Editing an antibody Fv against a phage protein

Target, a phage protein: MIKNSLQAKELAVILSVSKSKAGQIIRELNKELEDEGYIAIRGRIPVQLAREKFPYHGLSDERIMEALKKENE

Starting Fv, with heavy (HC) and light (LC) chains each numbered sequentially: VH: QVQLQESGPGLVKPSQTLSLTCTVSGGSITDSSAYYSWIRQPPGKGLEWIGVILYGVSPNYSPSLKSRVSISWDTSKNQFSLKLSSVTPADTAVYYCARADTSRRRPYEDYWGQGTMVTVSS VL: QSALTQPPSVSGTPGQSVTISCAGANNDVVYYDYVSWYQQLPGTAPKLMIYKVSNRPSGIPDRFSGSKSGNTASLTISGLQAEDEADYYCASFGTSDPLVFGTGTKLTVL

Backbone model:
């Protein structure tokens, strides 16, 4: 299954940061979207936006799903 | 215009820690859209990525070097540094620092230092 | 660990086109639109020629083009010139590594 958006808990695992820091990152990126005139979804960011912002953190669909699977174990 | 310059000793003895500094001018090291990297190239060989950092996020290191490498900031001097422990002659290389701007709002730009040769020898 | 596989060398004559391939061992290239190509002239730092598969930075001639198909990215140099003689590296993400360079290709202009 391919994810299209990320919540703070998911982003925290992927970026190896606290859930609180991930939440801060999501709020900042959603403010950027709103400043550009797009509708942001509270508490989530599009995976495509995350890839553009963090290109060197390996955000392929497979790596995201593997990281989230490991967190759930 | 952003410029990067590597500095540090050109000769390091085996088992010691290689320590290099990259000084950044014309841009802020705390820019949340600027990735900074260390890359090396052994003489006559290819490029090898060492690690990348982004201000406010955990560093990402090459798995083959992860146990021996750390990259850190000195924001007061607008610098970032490489430490590579327990060096051997295999760590002899030209070391580059580089910056990649990944902002959605700016053209993608990539900047490299001139490189500095580090020899590991007794 | 993971490396992007490139041919060790390619050659061409002035005015022809050459293509340099970059293939990932574990489908790494197909996961992202983030493949870069670097040119390295002797004794110099690498220079970015292509980013995000097919985009050229300012000042890069349009005879340098990039593409991706399946797990393989390609750099094509058309209208080959003597000054294009250099080493070329692709870079992207590996399956387990956050960033990886290709093995490098020496381009010889005959």
């Amino acid at each position: 299954m391919i994810k299209n958006s990320l919540q703070a808990k998911e982003l925290a695992v992927i970026l190896s940061v606290s859930k609180s820091k991930a939440g801060q990152i999501i709020r900042e990126l959603n403010k950027e979207l709103e400043d550009e005139g797009y509708i942001a979804i509270r508490g989530r960011i599009p995976v495509q936006l995350a890839r553009e912002k963090f290109p060197y953190h390996g955000l392929s669909d497979e790596r995201i799903m593997e990281a989230l699977k490991k967190e759930n174990e | 215009q952003v410029q990067l310059q590597e500095s540090g000793p050109g000769l390091v003895k085996p088992s010691q820690t290689l320590s290099l500094t990259c000084t950044v001018s014309g841009g802020s090291i705390t820019d949340s859209s600027a990735y900074y990297s260390w890359i090396r190239q052994p003489p006559g060989k290819g490029l090898e990525w060492i690690g990348v950092i982004l201000y406010g996020v955990s560093p990402n290191y090459s798995p083959s070097l992860k146990s021996r490498v750390s990259i850190s900031w000195d924001t007061s001097k607008n610098q970032f540094s490489l430490k590579l422990s327990s060096v051997t002659p295999a760590d002899t290389a030209v070391y580059y620092c580089a910056r990649a701007d990944t902002s959605r709002r700016r053209p993608y730009e990539d900047y490299w230092g001139q490189g500095t040769m580090v020899t590991v020898s007794s | 660990q993971s490396a992007l596989t490139q041919p060790p060398s390619v050659s061409g004559t002035p005015g022809q086109s050459v293509t340099i391939s970059c293939a990932g061992a574990n489908n790494d290239v197909v996961y992202y639109d983030y493949v870069s190509w670097y040119q390295q002239l002797p004794g110099t730092a690498p220079k970015l020629m292509i980013y995000k598969v097919s985009n050229r930075p300012s000042g890069i001639p349009d005879r340098f083009s990039g593409s991706k198909s399946g797990n393989t990215a390609s750099l094509t140099i058309s209208g080959l010139q003597a000054e294009d003689e250099a080493d070329y590296y692709c870079a992207s993400f590996g399956t387990s590594d956050p960033l990886v360079f290709g093995t490098g290709t020496k381009l010889t202009v005959l």

All structures and effects on binding described here come from computational prediction, not measurement.

1. What does HC Thr102Lys + HC Arg104Val + LC Tyr34Asn do to the starting design? Predicted affinity is lower, so the start remains the parent sequence. Before the edits, HC Thr102 and LC Tyr34 touch target Pro55, while HC Arg104 forms salt bridges with target Glu36 and Glu52. Losing these could be costly, but the variant cannot be placed reliably on the target.

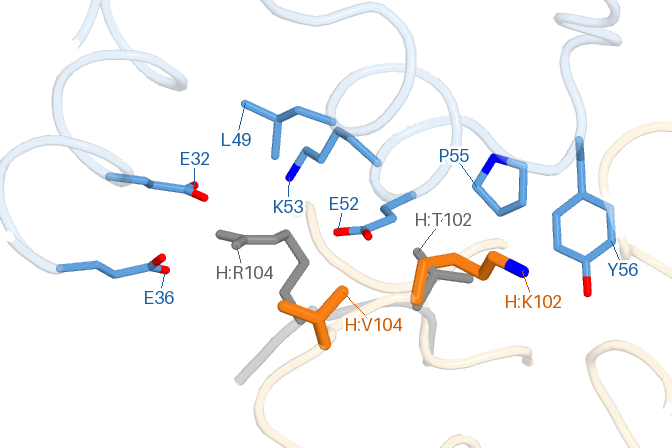
HC Arg104Val + HC Thr102Lys, with old side chains gray, new ones orange and target residues, including Glu36, Glu52 and Pro55, blue. Each close-up shows one of several predicted models, with close polar atoms joined by dashes; the text goes by what most predictions agree on, which may be fewer bonds.

2. How does HC Ser58Ile + HC Arg104Ser + HC Tyr108Thr fare? It is predicted to weaken binding and is dropped. The edits remove the arginine's charge and the side chains that hydrogen-bond to target Ser16 and Tyr56. The new complex is too uncertain to show which loss matters.

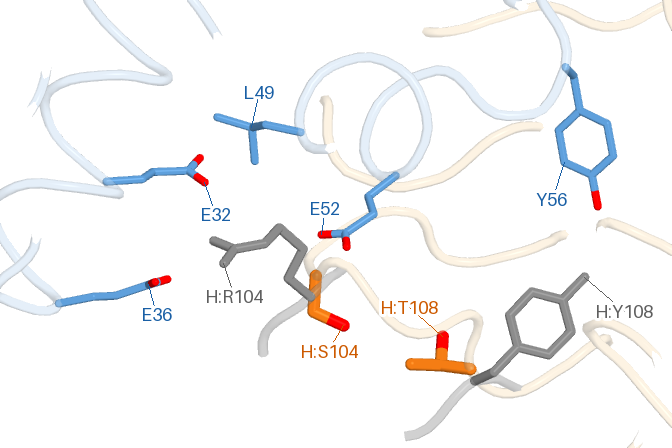
HC Arg104Ser + HC Tyr108Thr near target Glu36, Glu52 and Tyr56.

3. What follows from LC Tyr31His, in CDR-L1? Predicted affinity is about the same, and the parent sequence stays. Tyrosine rests against target Ser60 and Glu62, whereas histidine makes no lasting contact, suggesting that this packing contributes little.

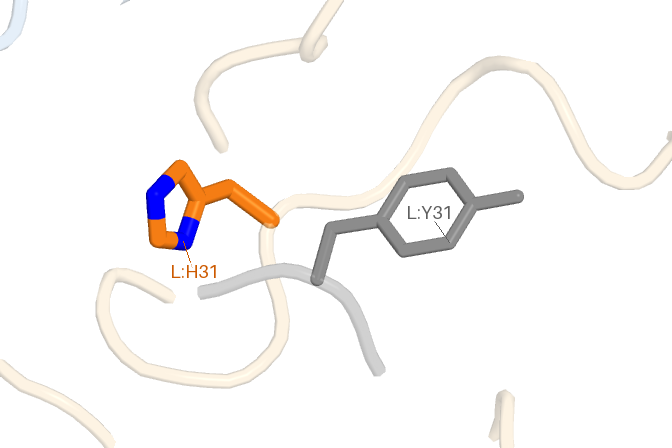
LC Tyr31His, with no target residue close enough to draw.

4. What happens with HC Val52Leu + LC Phe93Trp? The variant has lower predicted affinity and is set aside. Both original residues touch target Tyr56, and LC Phe93 also meets target Pro55 and Gly58. Larger side chains may crowd this patch, though there is no dependable model of the variant to confirm it.

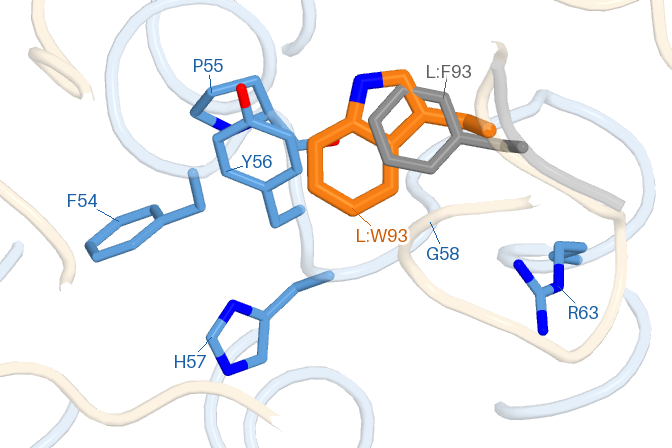
LC Phe93Trp beside target Pro55, Tyr56 and Gly58.

5. How does LC Phe93Leu, in CDR-L3, compare? Predicted affinity is higher, and this becomes the parent sequence. Leucine keeps the contacts with target Pro55 and Tyr56 but not Gly58. Target Tyr56 also gains LC Pro98 as a neighbor and loses HC Ala100. A smaller hydrophobic side chain may let the target loop settle more comfortably.

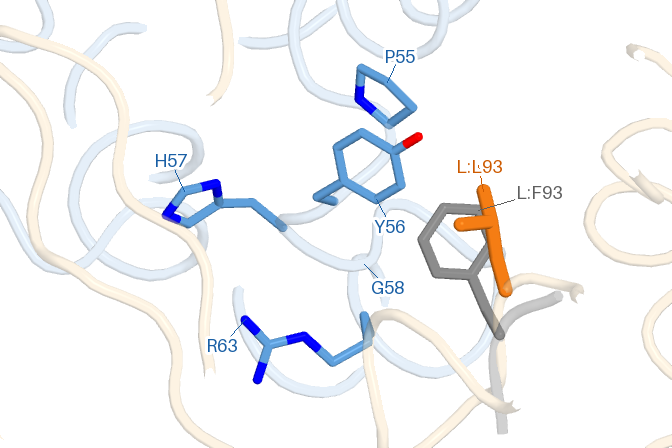
LC Phe93Leu beside target Pro55, Tyr56 and Gly58.

6. What is the effect of HC Glu109Phe, in CDR-H3? Predicted binding is essentially unchanged, so the edit is not kept. Phenylalanine reaches target Tyr56, where glutamate has no stable contact, and HC Pro107 engages target Pro55 and Tyr56. Meanwhile HC Arg104 leaves target Glu36, Leu49 and Glu52, with HC Arg105 taking over the bridge to Glu52. The gains and losses may cancel.

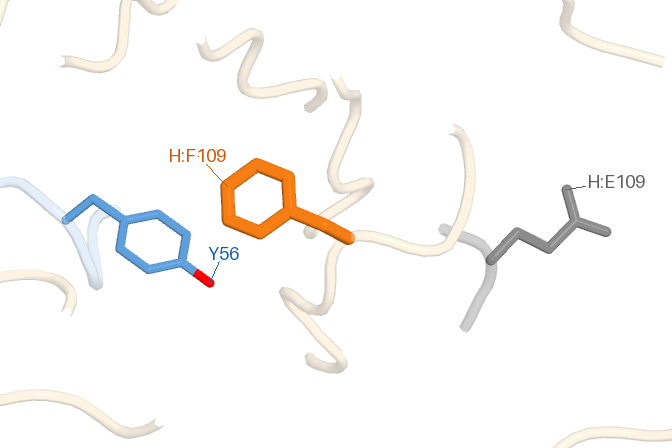
HC Glu109Phe with target Tyr56.

7. Where does HC Tyr35Asn + HC Leu54Met + LC Asp28Pro lead? To lower predicted affinity, leaving the parent sequence in place. HC Asn35 gains a hydrogen bond to the backbone of target Lys53 but lacks tyrosine's contacts with target Phe54 and His57. Methionine still touches target Phe54, and proline gives up a marginal contact with target Asp61. The cost cannot be assigned to one edit.

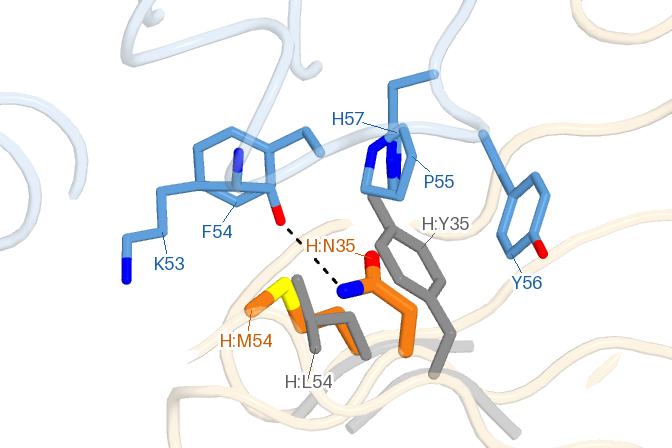
HC Tyr35Asn + HC Leu54Met along target Lys53 to His57.

8. What about HC Tyr35Phe + LC Thr95Ile? This pair is predicted to weaken binding and is discarded. HC Tyr35 hydrogen-bonds to target His57, and LC Thr95 lies against target Glu62. Removing hydroxyls near these polar partners may be unfavorable, but the variant's position on the target is uncertain.

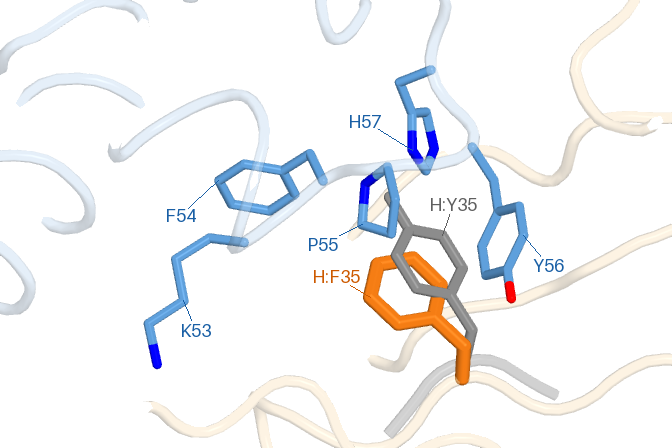
HC Tyr35Phe along target Lys53 to His57.

9. What does HC Tyr35His + HC Ser58Gly + HC Asn60Ser do? It is predicted to strengthen binding, and all three edits carry forward. In CDR-H1, histidine hydrogen-bonds to the backbone of target Lys53 and stays against Pro55 and Tyr56. In CDR-H2, glycine trades serine's contacts with target Ser16 for a backbone-to-backbone hydrogen bond with target Leu15. HC Ser60 keeps the bond to target Tyr56 and adds packing against His57. Smaller residues may allow a closer approach. Asparagine in variant 7 makes the same contacts as histidine, so those alone do not explain the gain.

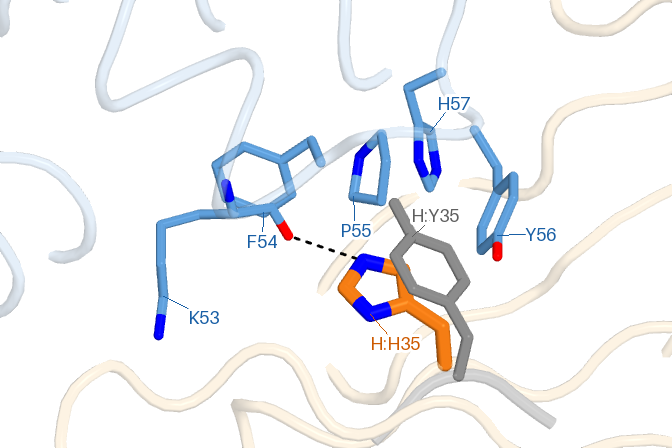
HC Tyr35His along target Lys53 to His57.

10. How does the interface respond to HC Val52Glu, in CDR-H2? Predicted affinity is far lower, and valine stays. It sits against target Tyr56, so glutamate probably brings an unpaired charge into a hydrophobic contact. No trustworthy arrangement of the new complex emerges.

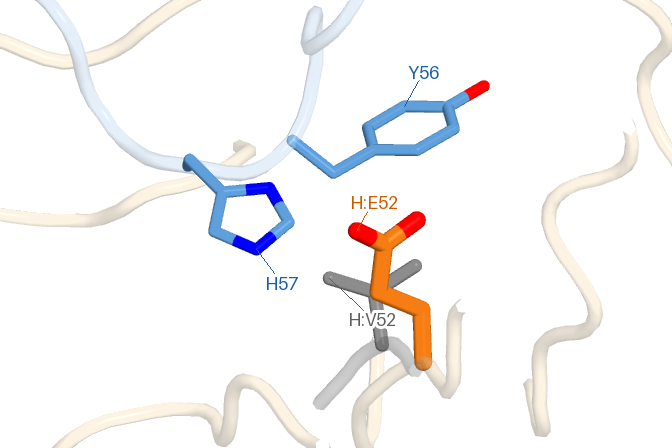
HC Val52Glu near target Tyr56 and His57.

11. What comes of HC Thr102Val, in CDR-H3? Higher predicted affinity makes this the new parent sequence. Valine gives up threonine's hydrogen bond and packing with target Lys53 but still touches target Pro55, while LC Pro98 gains contacts with target Gly58 and Arg63. A nonpolar side chain of similar size plausibly suits the proline ring better.

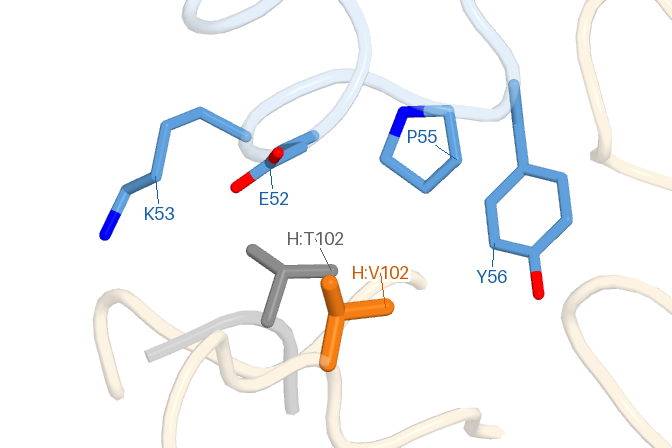
HC Thr102Val near target Lys53 and Pro55.

12. How does HC Pro107Thr + LC Tyr34Leu perform? The pair is predicted to strengthen binding and is adopted. Neither residue at HC position 107 holds a consistent contact here. LC Leu34 keeps target Pro55 but loses tyrosine's contacts with target Arg51 and Glu52. The contacts do not explain the improvement.

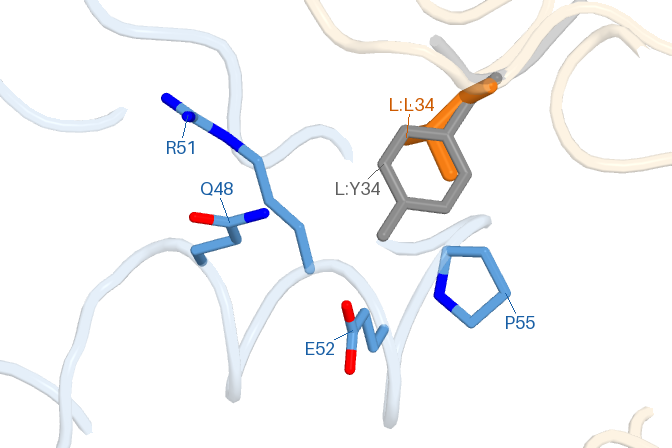
LC Tyr34Leu near target Arg51, Glu52 and Pro55.

13. What does LC Tyr31His do in this parent sequence? Predicted affinity holds about level, and the edit is left out. Tyrosine now hydrogen-bonds to target Asp61, which histidine only grazes, so that bond appears dispensable.

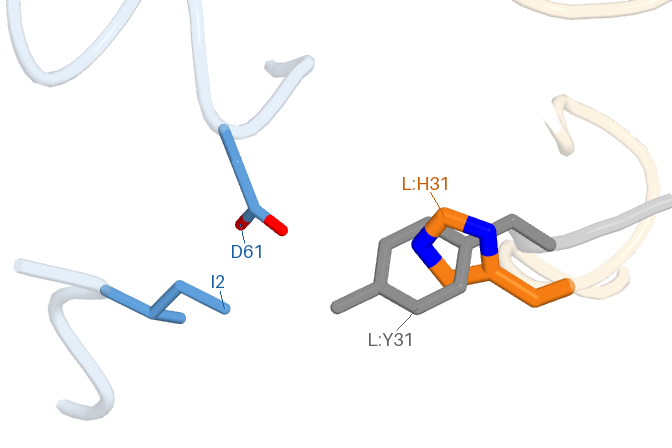
LC Tyr31His with target Ile2 and Asp61.

14. What results from HC Asp31Ser + HC Glu109Phe? Predicted affinity is lower, and neither edit is kept. HC position 31 has no regular target partner before or after. Phenylalanine again meets target Tyr56, and HC Arg104 again loses target Leu49 and Glu52. Unlike in variant 6, no replacement salt bridge appears, which may account for the difference.

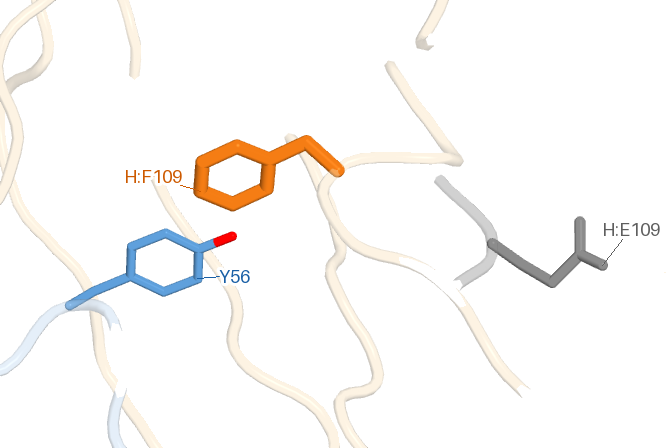
HC Glu109Phe beside target Tyr56.

15. How does HC Tyr108Gly + HC Glu109Phe + LC Tyr31Lys compare? Its predicted affinity is higher, and it becomes the parent sequence. Glycine replaces a loosely engaged tyrosine and hydrogen-bonds through its backbone to target Tyr56, which phenylalanine also contacts. LC Lys31 turns the hydrogen bond with target Asp61 into a salt bridge, and HC Arg105 replaces HC Arg104 at target Glu36 and Glu52. Glycine may make room for the neighboring ring, although its effect is not isolated.

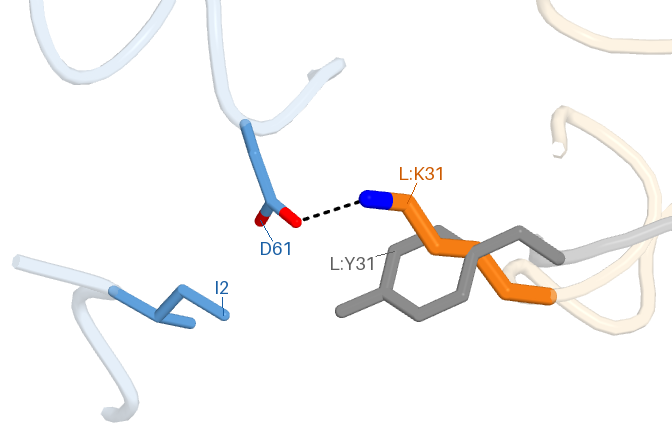
LC Tyr31Lys with target Ile2 and Asp61.

16. What is the effect of HC Gly56Glu, in CDR-H2? Predicted binding scarcely changes, so glycine remains. It only brushes target Val17 and Lys21, whereas glutamate forms a salt bridge with that lysine. The cost of drawing both charges away from water may offset their attraction.

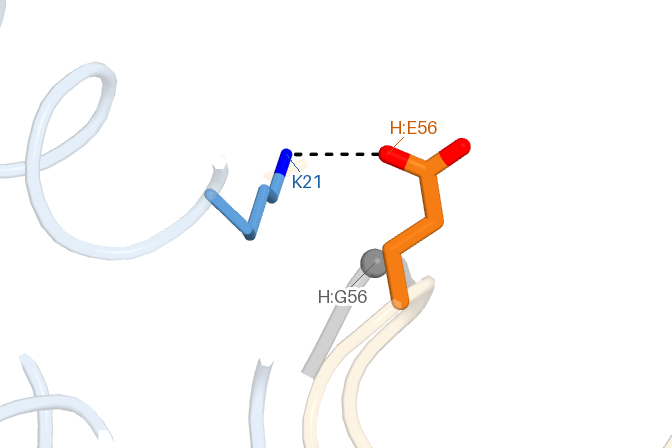
HC Gly56Glu with target Lys21.

17. What happens with LC Pro98Thr, in CDR-L3? The edit is predicted to weaken binding and is rejected. Proline lies against target His57 and Gly58, while threonine has no persistent contact. LC Tyr32, Leu93 and Thr95 also lose interactions with target Glu62, Leu59 and Ser60, respectively, suggesting that the rigid proline helps position the surrounding surface.

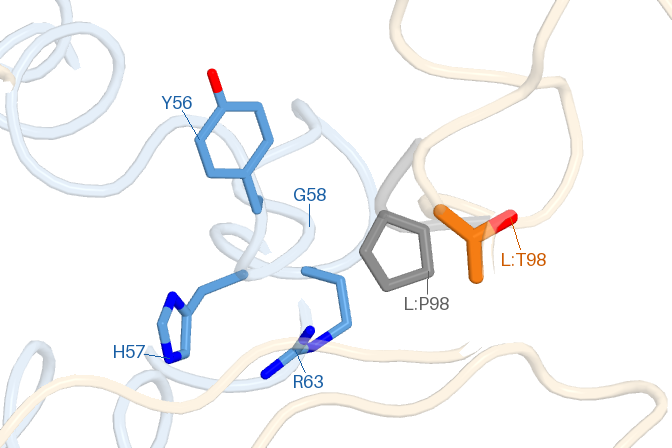
LC Pro98Thr near target His57, Gly58 and Arg63.

18. How does HC Val102Tyr + HC Arg105Lys fare? Predicted affinity is lower, and the parent sequence stands. Tyrosine still touches target Lys53 but loses the hydrogen bond to it and the contact with target Pro55. Lysine keeps neither of arginine's salt bridges, and HC Arg104 recovers the one to target Glu36 but not Glu52. Tyrosine's bulk, lysine's shorter reach or both could be responsible.

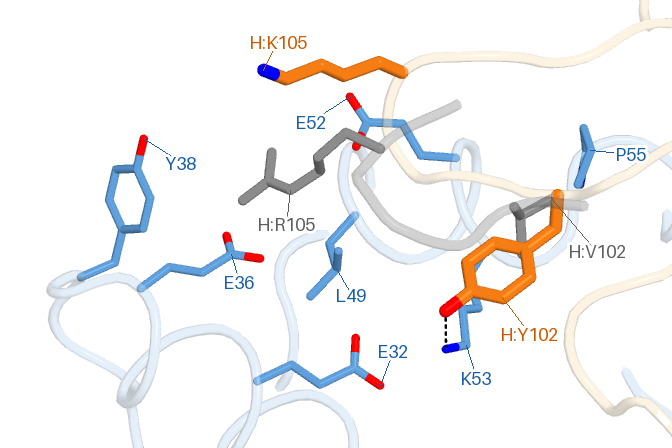
HC Val102Tyr + HC Arg105Lys near target Glu36, Glu52, Lys53 and Pro55.

The best design overall is variant 15, with far higher predicted affinity than the start and a confidently modelled interface. It carries HC Tyr35His + Ser58Gly + Asn60Ser + Thr102Val + Pro107Thr + Tyr108Gly + Glu109Phe and LC Tyr31Lys + Tyr34Leu + Phe93Leu.

Its sequence is: VH: QVQLQESGPGLVKPSQTLSLTCTVSGGSITDSSAHYSWIRQPPGKGLEWIGVILYGVGPSYSPSLKSRVSISWDTSKNQFSLKLSSVTPADTAVYYCARADVSRRRTGFDYWGQGTMVTVSS VL: QSALTQPPSVSGTPGQSVTISCAGANNDVVKYDLVSWYQQLPGTAPKLMIYKVSNRPSGIPDRFSGSKSGNTASLTISGLQAEDEADYYCASLGTSDPLVFGTGTKLTVL

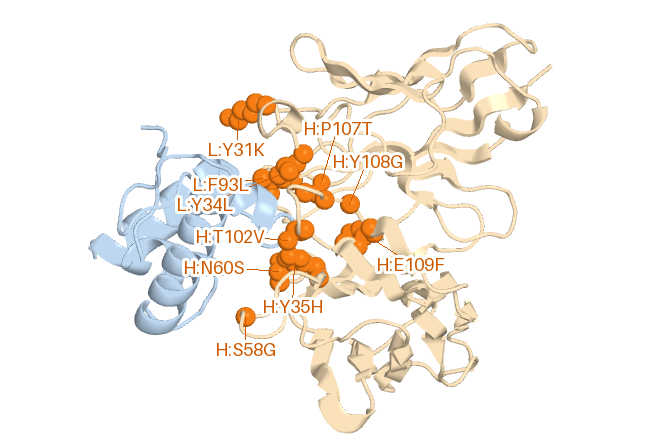
The whole final complex, with the target pale blue, the binder pale orange and side chains that differ from the start as orange spheres.

The predictions favor a close, largely hydrophobic fit around the target loop from Phe54 to Ser60. HC His35, Val52, Ala100 and Phe109 and LC Leu99 surround target Tyr56, although the phenylalanine features in a gain only alongside HC Gly108 and LC Lys31. Single edits support valine at HC 52 and 102, leucine at LC 93 and proline at LC 98. Small residues at HC 58, 60 and 108, each favored as part of a combination, supply hydrogen bonds to target Leu15, Tyr56 and His57.

Around this core, the favored design meets acidic residues with positive ones: HC Arg105 pairs with target Glu36 and Glu52, LC Lys52 with target Glu52, and LC Lys31 with target Asp61. An extra salt bridge, as with target Lys21, need not raise predicted affinity.

Above all, the predictions argue against a negative charge at HC 52, and they also disfavor threonine in place of LC Pro98. Less certainly, because the evidence comes from combined edits, they warn against larger side chains at HC 52, HC 102 and LC 93, and against leaving target Glu52 without a CDR-H3 arginine.